# Mutating a minibinder against a DUF4032 domain-containing protein

The target is a DUF4032 domain-containing protein from unclassified Spirochaetota.

Target sequence, possibly a single domain: MDFFGATMKCFNLKDEIDAVIKEILDYKWLESEKAGHDIGMSRAAREWINSYYDEWFHYNCERFLDENHSKRSHSV

Starting binder sequence: KKKKKRRKSRFSELLSRLELDAADEEDSDTVRARRAIPINGADKSIIFQIMEIIYQRAMERHRRINPRDIKRQFREIFREYMR

Predicted structure:
């Protein structure tokens, strides 16, 4: 059992949700521009989550793993 | 009786509900994109569903780490977004 597993792997759900909302909004903007009209938040969320969320999370999940679930500066 | 896998993830269920709510978001074609930036009633419903989807995924991935902490975080986030 790793000591680091208990202290390094605190997941920050707020950061993930904020990032996902931002990604969906960016997707909505880009796809709406291509479509020539606002595609709407529901369609954008559906398309982004179905197409990109799992892969996005795979590459981004480390950003949401806080070491001590506290706002730590990198200075020590 | 083993045909029905009751273990369908909550993620898939919530995503399916999101598709149903897309029909409630009518008149989005009449609104220019910039004007829809403020979170209004319709956007709140979709944002809440997105949050539930992500929450369920986090619960599935981190059940052994801190499920109580994930649930607590979700309640705090929900209050912030629904303000």
């Amino acid at each position: 059992m790793d000591f680091f597993g208990a202290t390094m792997k605190c997941f920050n759900l707020k950061d993930e949700i904020d990032a996902v909302i931002k990604e969906i909004l960016d997707y909505k903007w880009l796809e709406s521009e291509k479509a020539g009209h606002d595609i709407g938040m529901s369609r954008a969320a559906r398309e982004w989550i179905n197409s990109y969320y799992d892969e996005w999370f795979h590459y981004n999940c480390e950003r949401f793993l806080d070491e001590n679930h506290s706002k730590r500066s990198h200075s020590v | 009786k083993k045909k029905k896998k009751r273990r369908k993830s909550r993620f898939s269920e919530l995503l399916s509900r999101l598709e149903l709510d897309a029909a409630d978001e009518e008149d989005s074609d009449t609104v220019r994109a910039r004007r829809a930036i403020p979170i209004n009633g319709a956007d709140k419903s979709i944002i809440f569903q997105i949050m539930e989807i992500i929450y369920q995924r986090a619960m599935e991935r981190h059940r052994r780490i801190n499920p109580r902490d994930i649930k607590r975080q979700f309640r705090e986030i929900f209050r912030e977004y629904m303000r």

All structures here, and all judgments of how a mutation affects binding, come from computation rather than measurement.

## 1. K3Y and H62F

Q: In the starting binder, the first parent, Lys3 has no stable target contact, while His62 on helix 2 rests against target Phe11. What do K3Y and H62F do?

A: The modelled interface improves, and this variant becomes the parent. Phe62 keeps the contact, Tyr3 makes none, and binder Arg61 gains a salt bridge to target Glu16 and a hydrogen bond to target Tyr53. A nonpolar ring may suit target Phe11 better than histidine does, though neither mutation is tested alone.

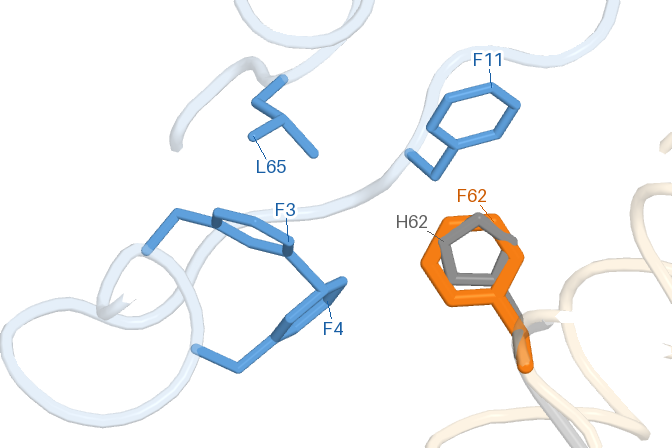
H62F near target Phe3, Phe4, Phe11 and Leu65, with the old side chain gray, the new one orange and target residues blue. In every panel, a dashed line is a polar contact in that particular model; the text goes by what most predictions agree on, which may be fewer bonds.

## 2. K2T and M51I

Q: Binder Lys2 has no target partner, and Met51 on helix 2 touches target Ile17. How does this pair fare?

A: Predicted binding is essentially unchanged, so the parent stays. Ile51 still meets target Ile17, suggesting that either hydrophobic side chain serves, although binder Phe74 loses target Leu13.

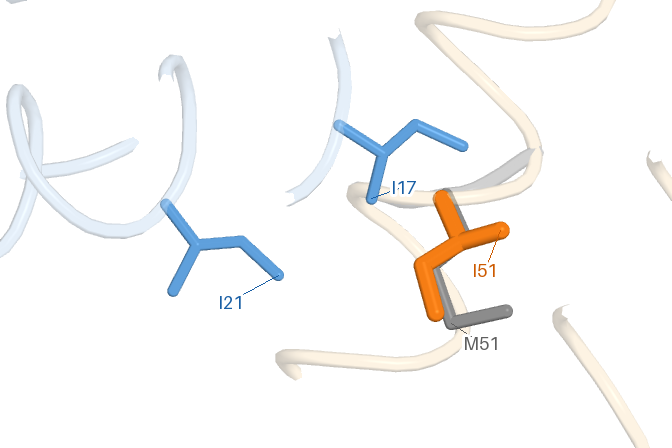
M51I beside target Ile17 and Ile21.

## 3. R17A, S28N and R63P

Q: Binder Arg17 on helix 1 and loop residues Ser28 and Arg63 lack lasting target contacts. What follows from replacing them?

A: The predicted effect is strongly negative. The new residues make no contacts either, but the binder shifts and its Leu15 leaves target Ile49 and Asn50. Proline restricts the backbone and might distort the loop after helix 2.

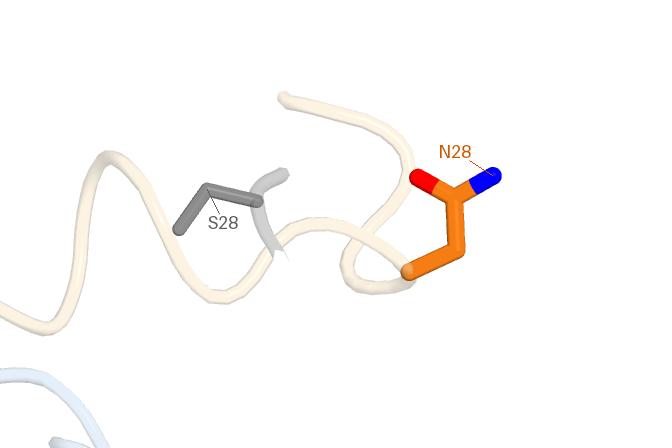
S28N with the binders superimposed and no target residue close enough to draw.

## 4. R63P and R64G

Q: Neither Arg63 nor Arg64, between binder helices 2 and 3, engages the target. What if they become proline and glycine?

A: The modelled interface deteriorates sharply. Both positions remain unengaged, while the binder moves and its Leu15 and Leu18 lose their target partners. Altered loop geometry is a plausible cause, since proline stiffens a backbone and glycine loosens it.

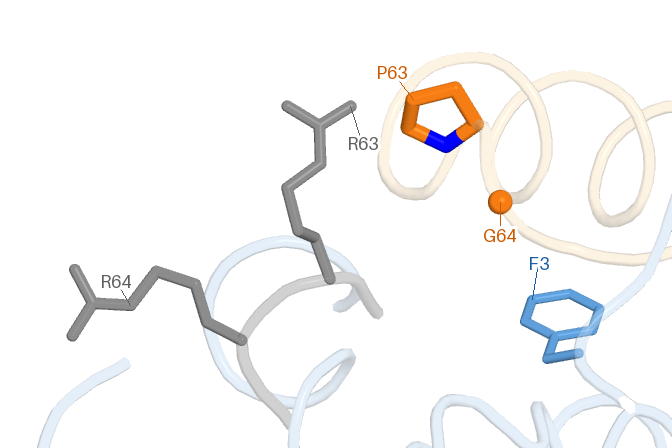
R63P and R64G near target Phe3, with the binders superimposed.

## 5. L15V, D29E and I37R

Q: Binder Leu15 on helix 1 meets target Ile49 and Asn50. Among the binder's loop residues, Ile37 touches target Ile21 and Leu25, and Asp29 is free. What is the combined effect?

A: It is computed to be about neutral, and the parent is retained. Val15 only grazes the target, Arg37 and Glu29 make no contact, and binder Ala22 picks up target Arg43. The lost packing may be dispensable or compensated.

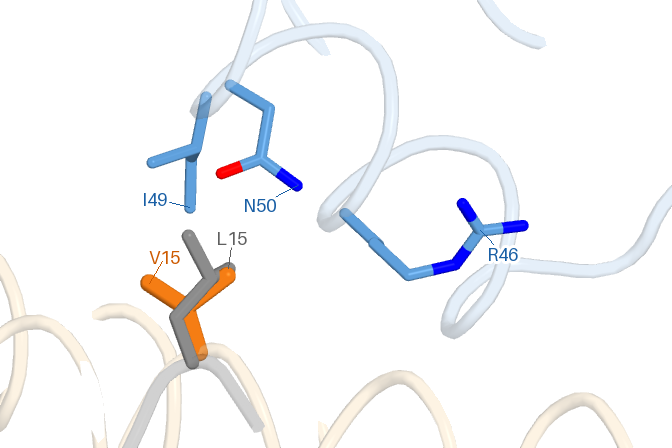
L15V beside target Arg46, Ile49 and Asn50.

## 6. I46T, I54L and R83Q

Q: On binder helix 2, Ile46 contacts target Met41 and Ser42, and Ile54 contacts target Glu16, Ile17, Val20 and Tyr53. The binder's terminal Arg83 is free. How does this variant compare?

A: Predicted binding is improved, and all three mutations carry forward. Thr46 keeps both partners, Leu54 keeps all but Glu16, and Gln83 stays free. Binder Tyr55 and Ala58 now reach target Leu13 and Phe11, respectively. Leucine may seat the helix better on this hydrophobic surface, but its contribution is not isolated.

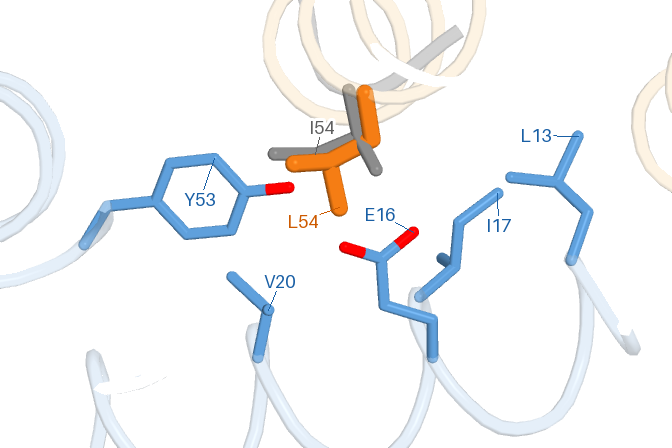
I54L among target Leu13, Glu16, Ile17, Val20 and Tyr53.

## 7. A22E, R63P and M82L

Q: Binder Ala22 on helix 1, loop residue Arg63 and Met82 on helix 3 hold no target contacts. What do these mutations bring?

A: They are computed to be highly unfavorable. None adds a contact, the binder shifts, and its Tyr55 and Ala58 lose their new partners. The recurring proline is again a suspect.

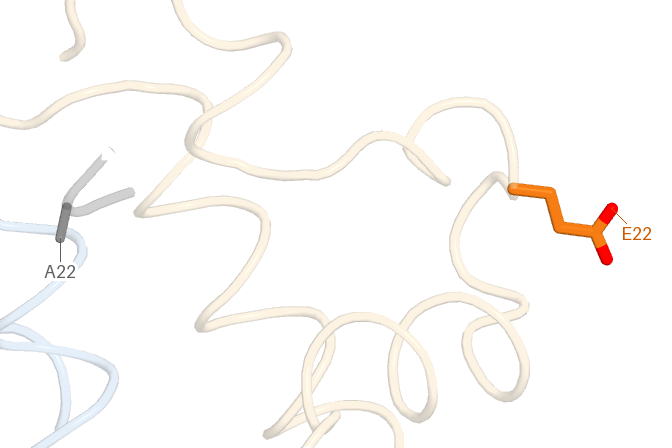
A22E in superimposed binders, with no target residue in drawing range.

## 8. D21A, A42V and I53Y

Q: Binder Asp21 on helix 1 and loop residue Ala42 are unengaged, while Ile53 on helix 2 just brushes target Ile49. What happens when all three change?

A: The predicted effect is positive, making this the new parent. Val42 reaches target Leu25 and Met41, and binder Tyr53 lies against target Ile49 and Tyr53. Ala21 stays free. Binder Ile50 gains target Ile21, while Thr46 loses its packing against target Ser42. The larger side chains probably fill spare space, though their shares cannot be separated.

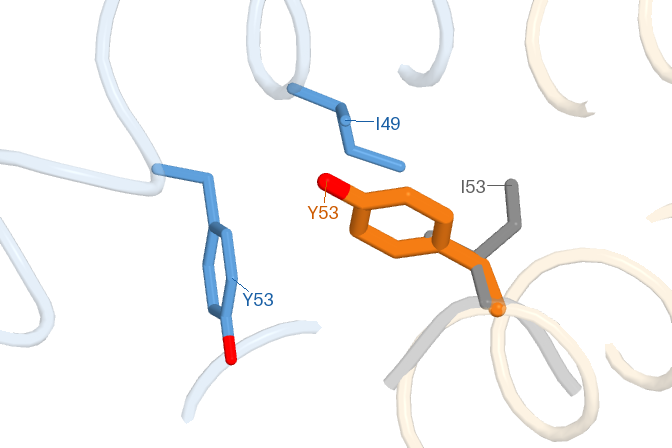
I53Y beside target Ile49 and Tyr53.

## 9. T30E, I65V and I70L

Q: In the binder's loops, Thr30 is free and Ile65 touches target Phe4. Ile70 on helix 3 touches target Phe11. How does the interface respond?

A: Predicted binding is greatly reduced. Glu30 remains free, Val65 and Leu70 both move to target Met8, and binder Arg61 loses its salt bridge to target Glu16. Isoleucine's shape at either site may help position the binder.

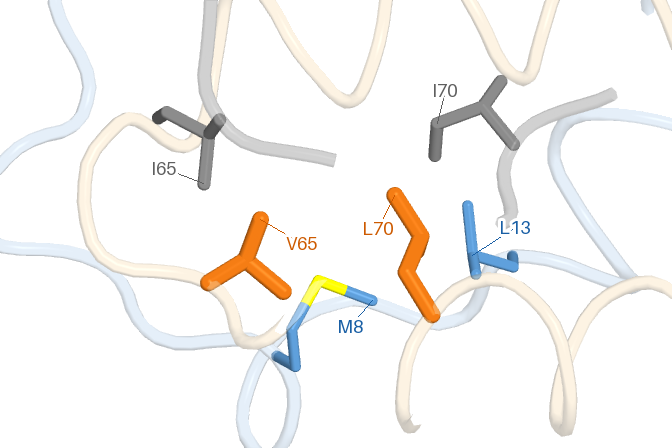
I65V and I70L near target Met8 and Leu13, with the binders overlaid.

## 10. S45L, F74A and I77S

Q: Binder Ser45 on helix 2 is free. On helix 3, Phe74 touches target Leu13, and Ile77 touches target Leu13, Lys14 and Ile17. What is the result?

A: The modelled interface is about as good as before, and the parent stays. Leu45 is free, Ala74 skims target Leu13, and Ser77 keeps only target Ile17. The binder resettles, bringing its Phe62 to target Phe57 and its Asn66 to target Cys10, which may offset the losses.

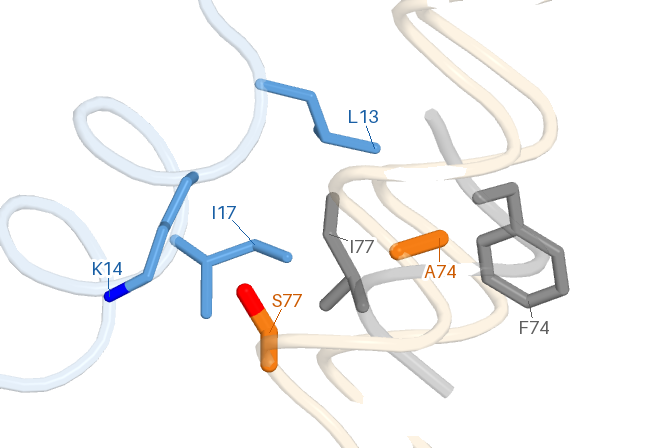
F74A and I77S beside target Leu13, Lys14 and Ile17.

## 11. S45L and K71A

Q: Like Ser45, binder Lys71 on helix 3 has no regular target partner. What does this pairing do?

A: It is computed to be unfavorable. Neither new residue engages, but the binder shifts and its Val42 loses target Met41. Since S45L is tolerated in variant 10, suspicion leans toward K71A, though the contacts offer no clear mechanism.

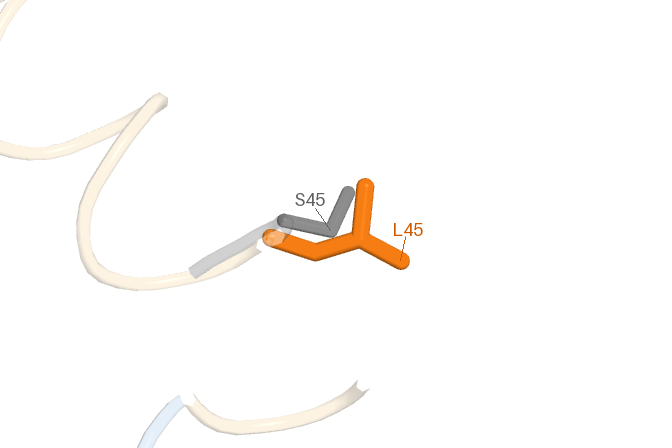
S45L, with no target residue near enough to show.

## 12. A22E, I70L and I77S

Q: Binder Ala22 grazes target Ser42, Ile70 meets target Phe11, and Ile77 spans target Leu13, Lys14 and Ile17. How do their replacements fare?

A: The modelled interface deteriorates. Glu22 has no partner, Leu70 retains target Phe11, and Ser77 retains only target Ile17. The binder moves, separating its Ile50 from target Ile21 and breaking its Arg61 salt bridge to target Glu16. Variant 10 tolerates those same losses, so they are an incomplete explanation.

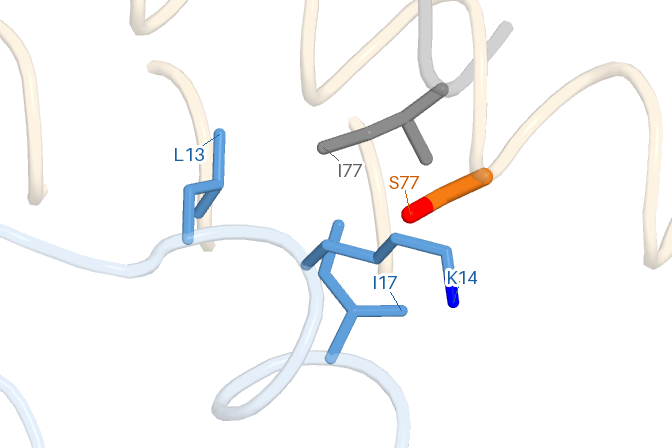
I77S near target Leu13, Lys14 and Ile17.

## 13. K2T and R63P

Q: Binder loop residues Lys2 and Arg63 both lack target partners. What comes of mutating them together?

A: Predicted binding falls steeply. Neither replacement makes contact, yet the binder shifts and its Gln73 loses hydrogen bonds to the backbone of target Phe11 and Leu13. K2T is tolerated in variant 2, so the proline is the likely cause, perhaps by misaligning helix 3.

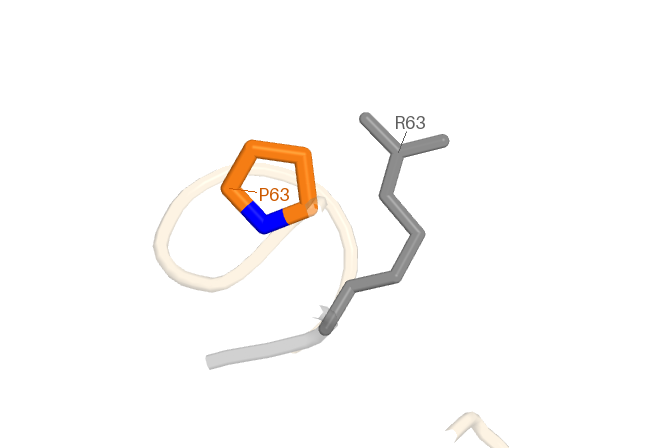
R63P, with no target residue within drawing distance.

## 14. R57Q, R64G and I65V

Q: Binder Arg57 on helix 2 lies against target Tyr53 and forms a salt bridge with target Asp54. In the following loop, Arg64 is free and Ile65 meets target Phe4. What changes?

A: The predicted effect is markedly negative. Gln57 keeps target Tyr53 but, being uncharged, loses the salt bridge. The binder shifts, and Val65 lands on target Gly5 and Met8. Both the lost charge and the altered loop could contribute.

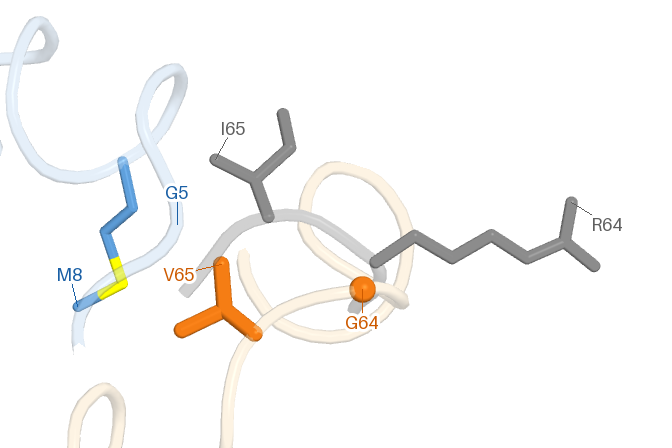
R64G and I65V near target Gly5 and Met8, with the binders overlaid.

## 15. K5E, I39L and Y81R

Q: Binder loop residues Lys5 and Ile39 are unengaged, while Tyr81 on helix 3 hydrogen-bonds to target Lys14 and Asp18. Where do these mutations lead?

A: Predicted binding is reduced. Glu5 and Leu39 stay free, Arg81 forms a salt bridge with target Asp18, and binder Ile50 loses target Ile21. Arginine may be a poorer neighbor than tyrosine for the target's positive Lys14.

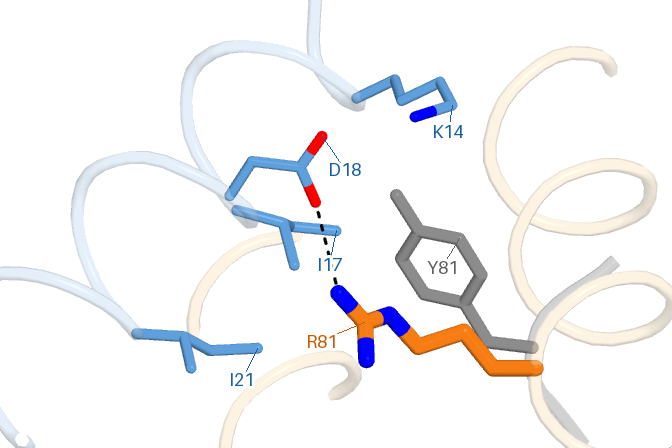
Y81R beside target Lys14, Ile17, Asp18 and Ile21.

## 16. K5W, I50R and E80Q

Q: Binder Lys5 is free, Ile50 on helix 2 nestles among target Ile21, Ile24 and Ala45, and Glu80 on helix 3 brushes target Lys14. What is the effect?

A: The variant is computed to be very unfavorable. No reliable bound arrangement emerges, so its contacts are unknown. Forcing a long, charged arginine into a hydrophobic patch is the likeliest explanation, although I50R is not tested alone.

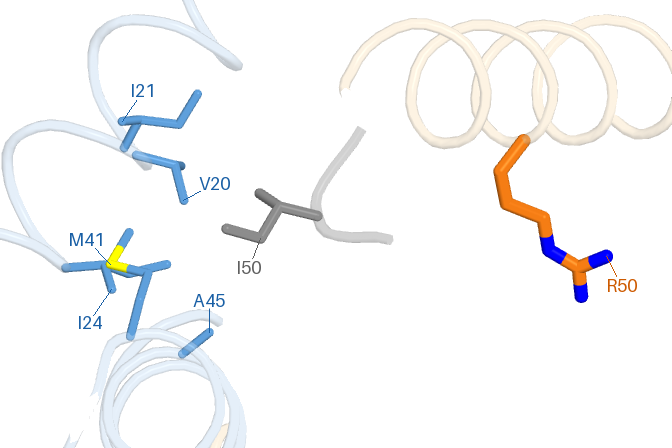
I50R overlaid on the parent complex, near target Val20, Ile21, Ile24, Met41 and Ala45.

## 17. F11N, D69R and R72L

Q: Binder Phe11 on helix 1 touches target Ile49. On helix 3, Asp69 skims target Cys10 and Phe11, and Arg72 is free. How does this set compare?

A: The predicted effect is negative. The binder shifts, with Asn11 and Leu72 unengaged and Arg69 against target Cys10. Losing the aromatic cover over target Ile49 may outweigh the added packing.

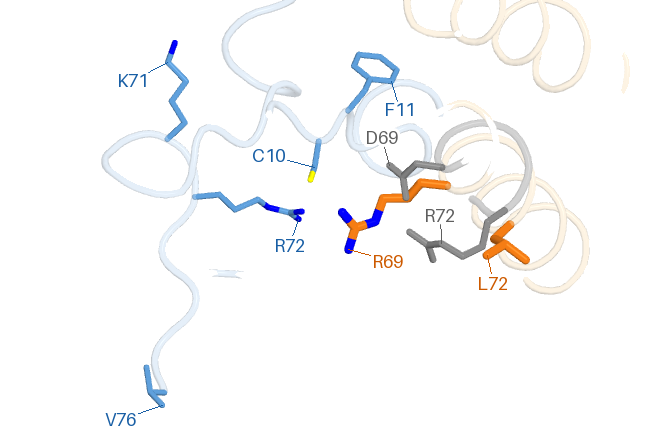
Binder mutations D69R and R72L near target Cys10, Phe11, Lys71, Arg72 and Val76.

## 18. P38G, E52K and F62L

Q: Binder Pro38 in a loop and Glu52 on helix 2 have no target partners, whereas Phe62 contacts target Phe3 and Phe11. What happens here?

A: The modelled interface deteriorates severely. Gly38 grazes target Leu25, Lys52 is free, and Leu62 keeps only target Phe11. As the binder moves, its Arg61 loses the salt bridge to target Glu16. The target's aromatic cluster may prefer a phenyl ring, though the other mutations could also matter.

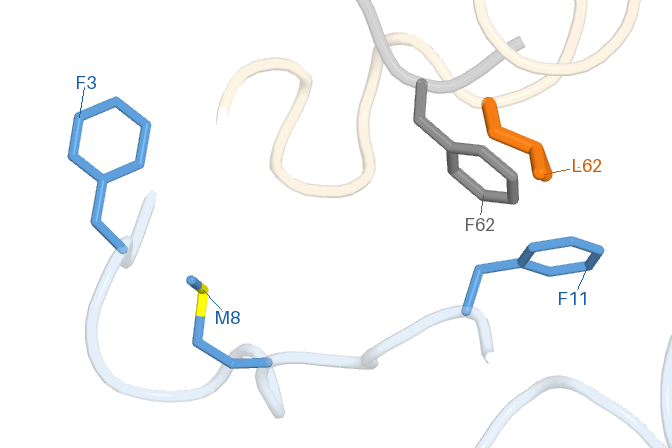
F62L beside target Phe3, Met8 and Phe11.

## 19. I70L and I77S

Q: Binder Ile70 touches target Phe11, and Ile77 touches target Leu13, Lys14 and Ile17. How do these mutations behave without A22E?

A: Predicted binding is reduced, so the decline in variant 12 does not require A22E. The binder shifts, Leu70 meets target Phe11 and Leu13, and Ser77 keeps only target Ile17. Every variant with I70L falls behind, whereas I77S is tolerated once, suggesting that shape at position 70 matters.

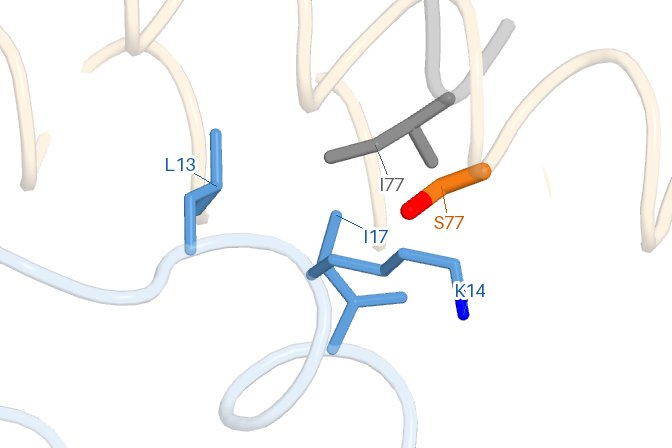
I77S alongside target Leu13, Lys14 and Ile17.

## What the target wants from a binder

Variant 8 is the best design, with predicted binding greatly improved over the start. It carries K3Y, D21A, A42V, I46T, I53Y, I54L, H62F and R83Q.

Final sequence: KKYKKRRKSRFSELLSRLELAAADEEDSDTVRARRAIPINGVDKSTIFQIMEYLYQRAMERFRRINPRDIKRQFREIFREYMQ

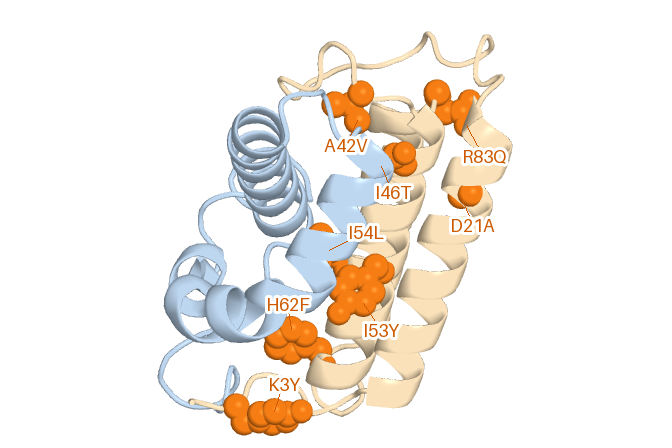
The final complex, with the target pale blue, the binder pale orange and side chains that differ from the start as orange spheres.

The predictions favor a hydrophobic face centered on binder helix 2. Val42, Ile50, Tyr53 and Leu54 together cover target Ile17, Val20, Ile21, Ile24, Leu25, Met41, Ala45, Ile49 and Tyr53. Binder Phe62, Ile65 and Ile70 suit the target's Phe3, Phe4 and Phe11, while binder position 51 accepts methionine or isoleucine.

Around this face, the models favor binder arginines at 57 and 61 for target Asp54 and Glu16, Gln73 for the target backbone, and Tyr81 for target Lys14 and Asp18.

Within the binder, the predictions argue most consistently against proline at 63. They also disfavor variants with glycine at 64, valine at 65, leucine at 70, arginine at 50, or no aromatic ring at 11, 62 or 81. Because the mutations come in groups, each single-position preference remains an inference.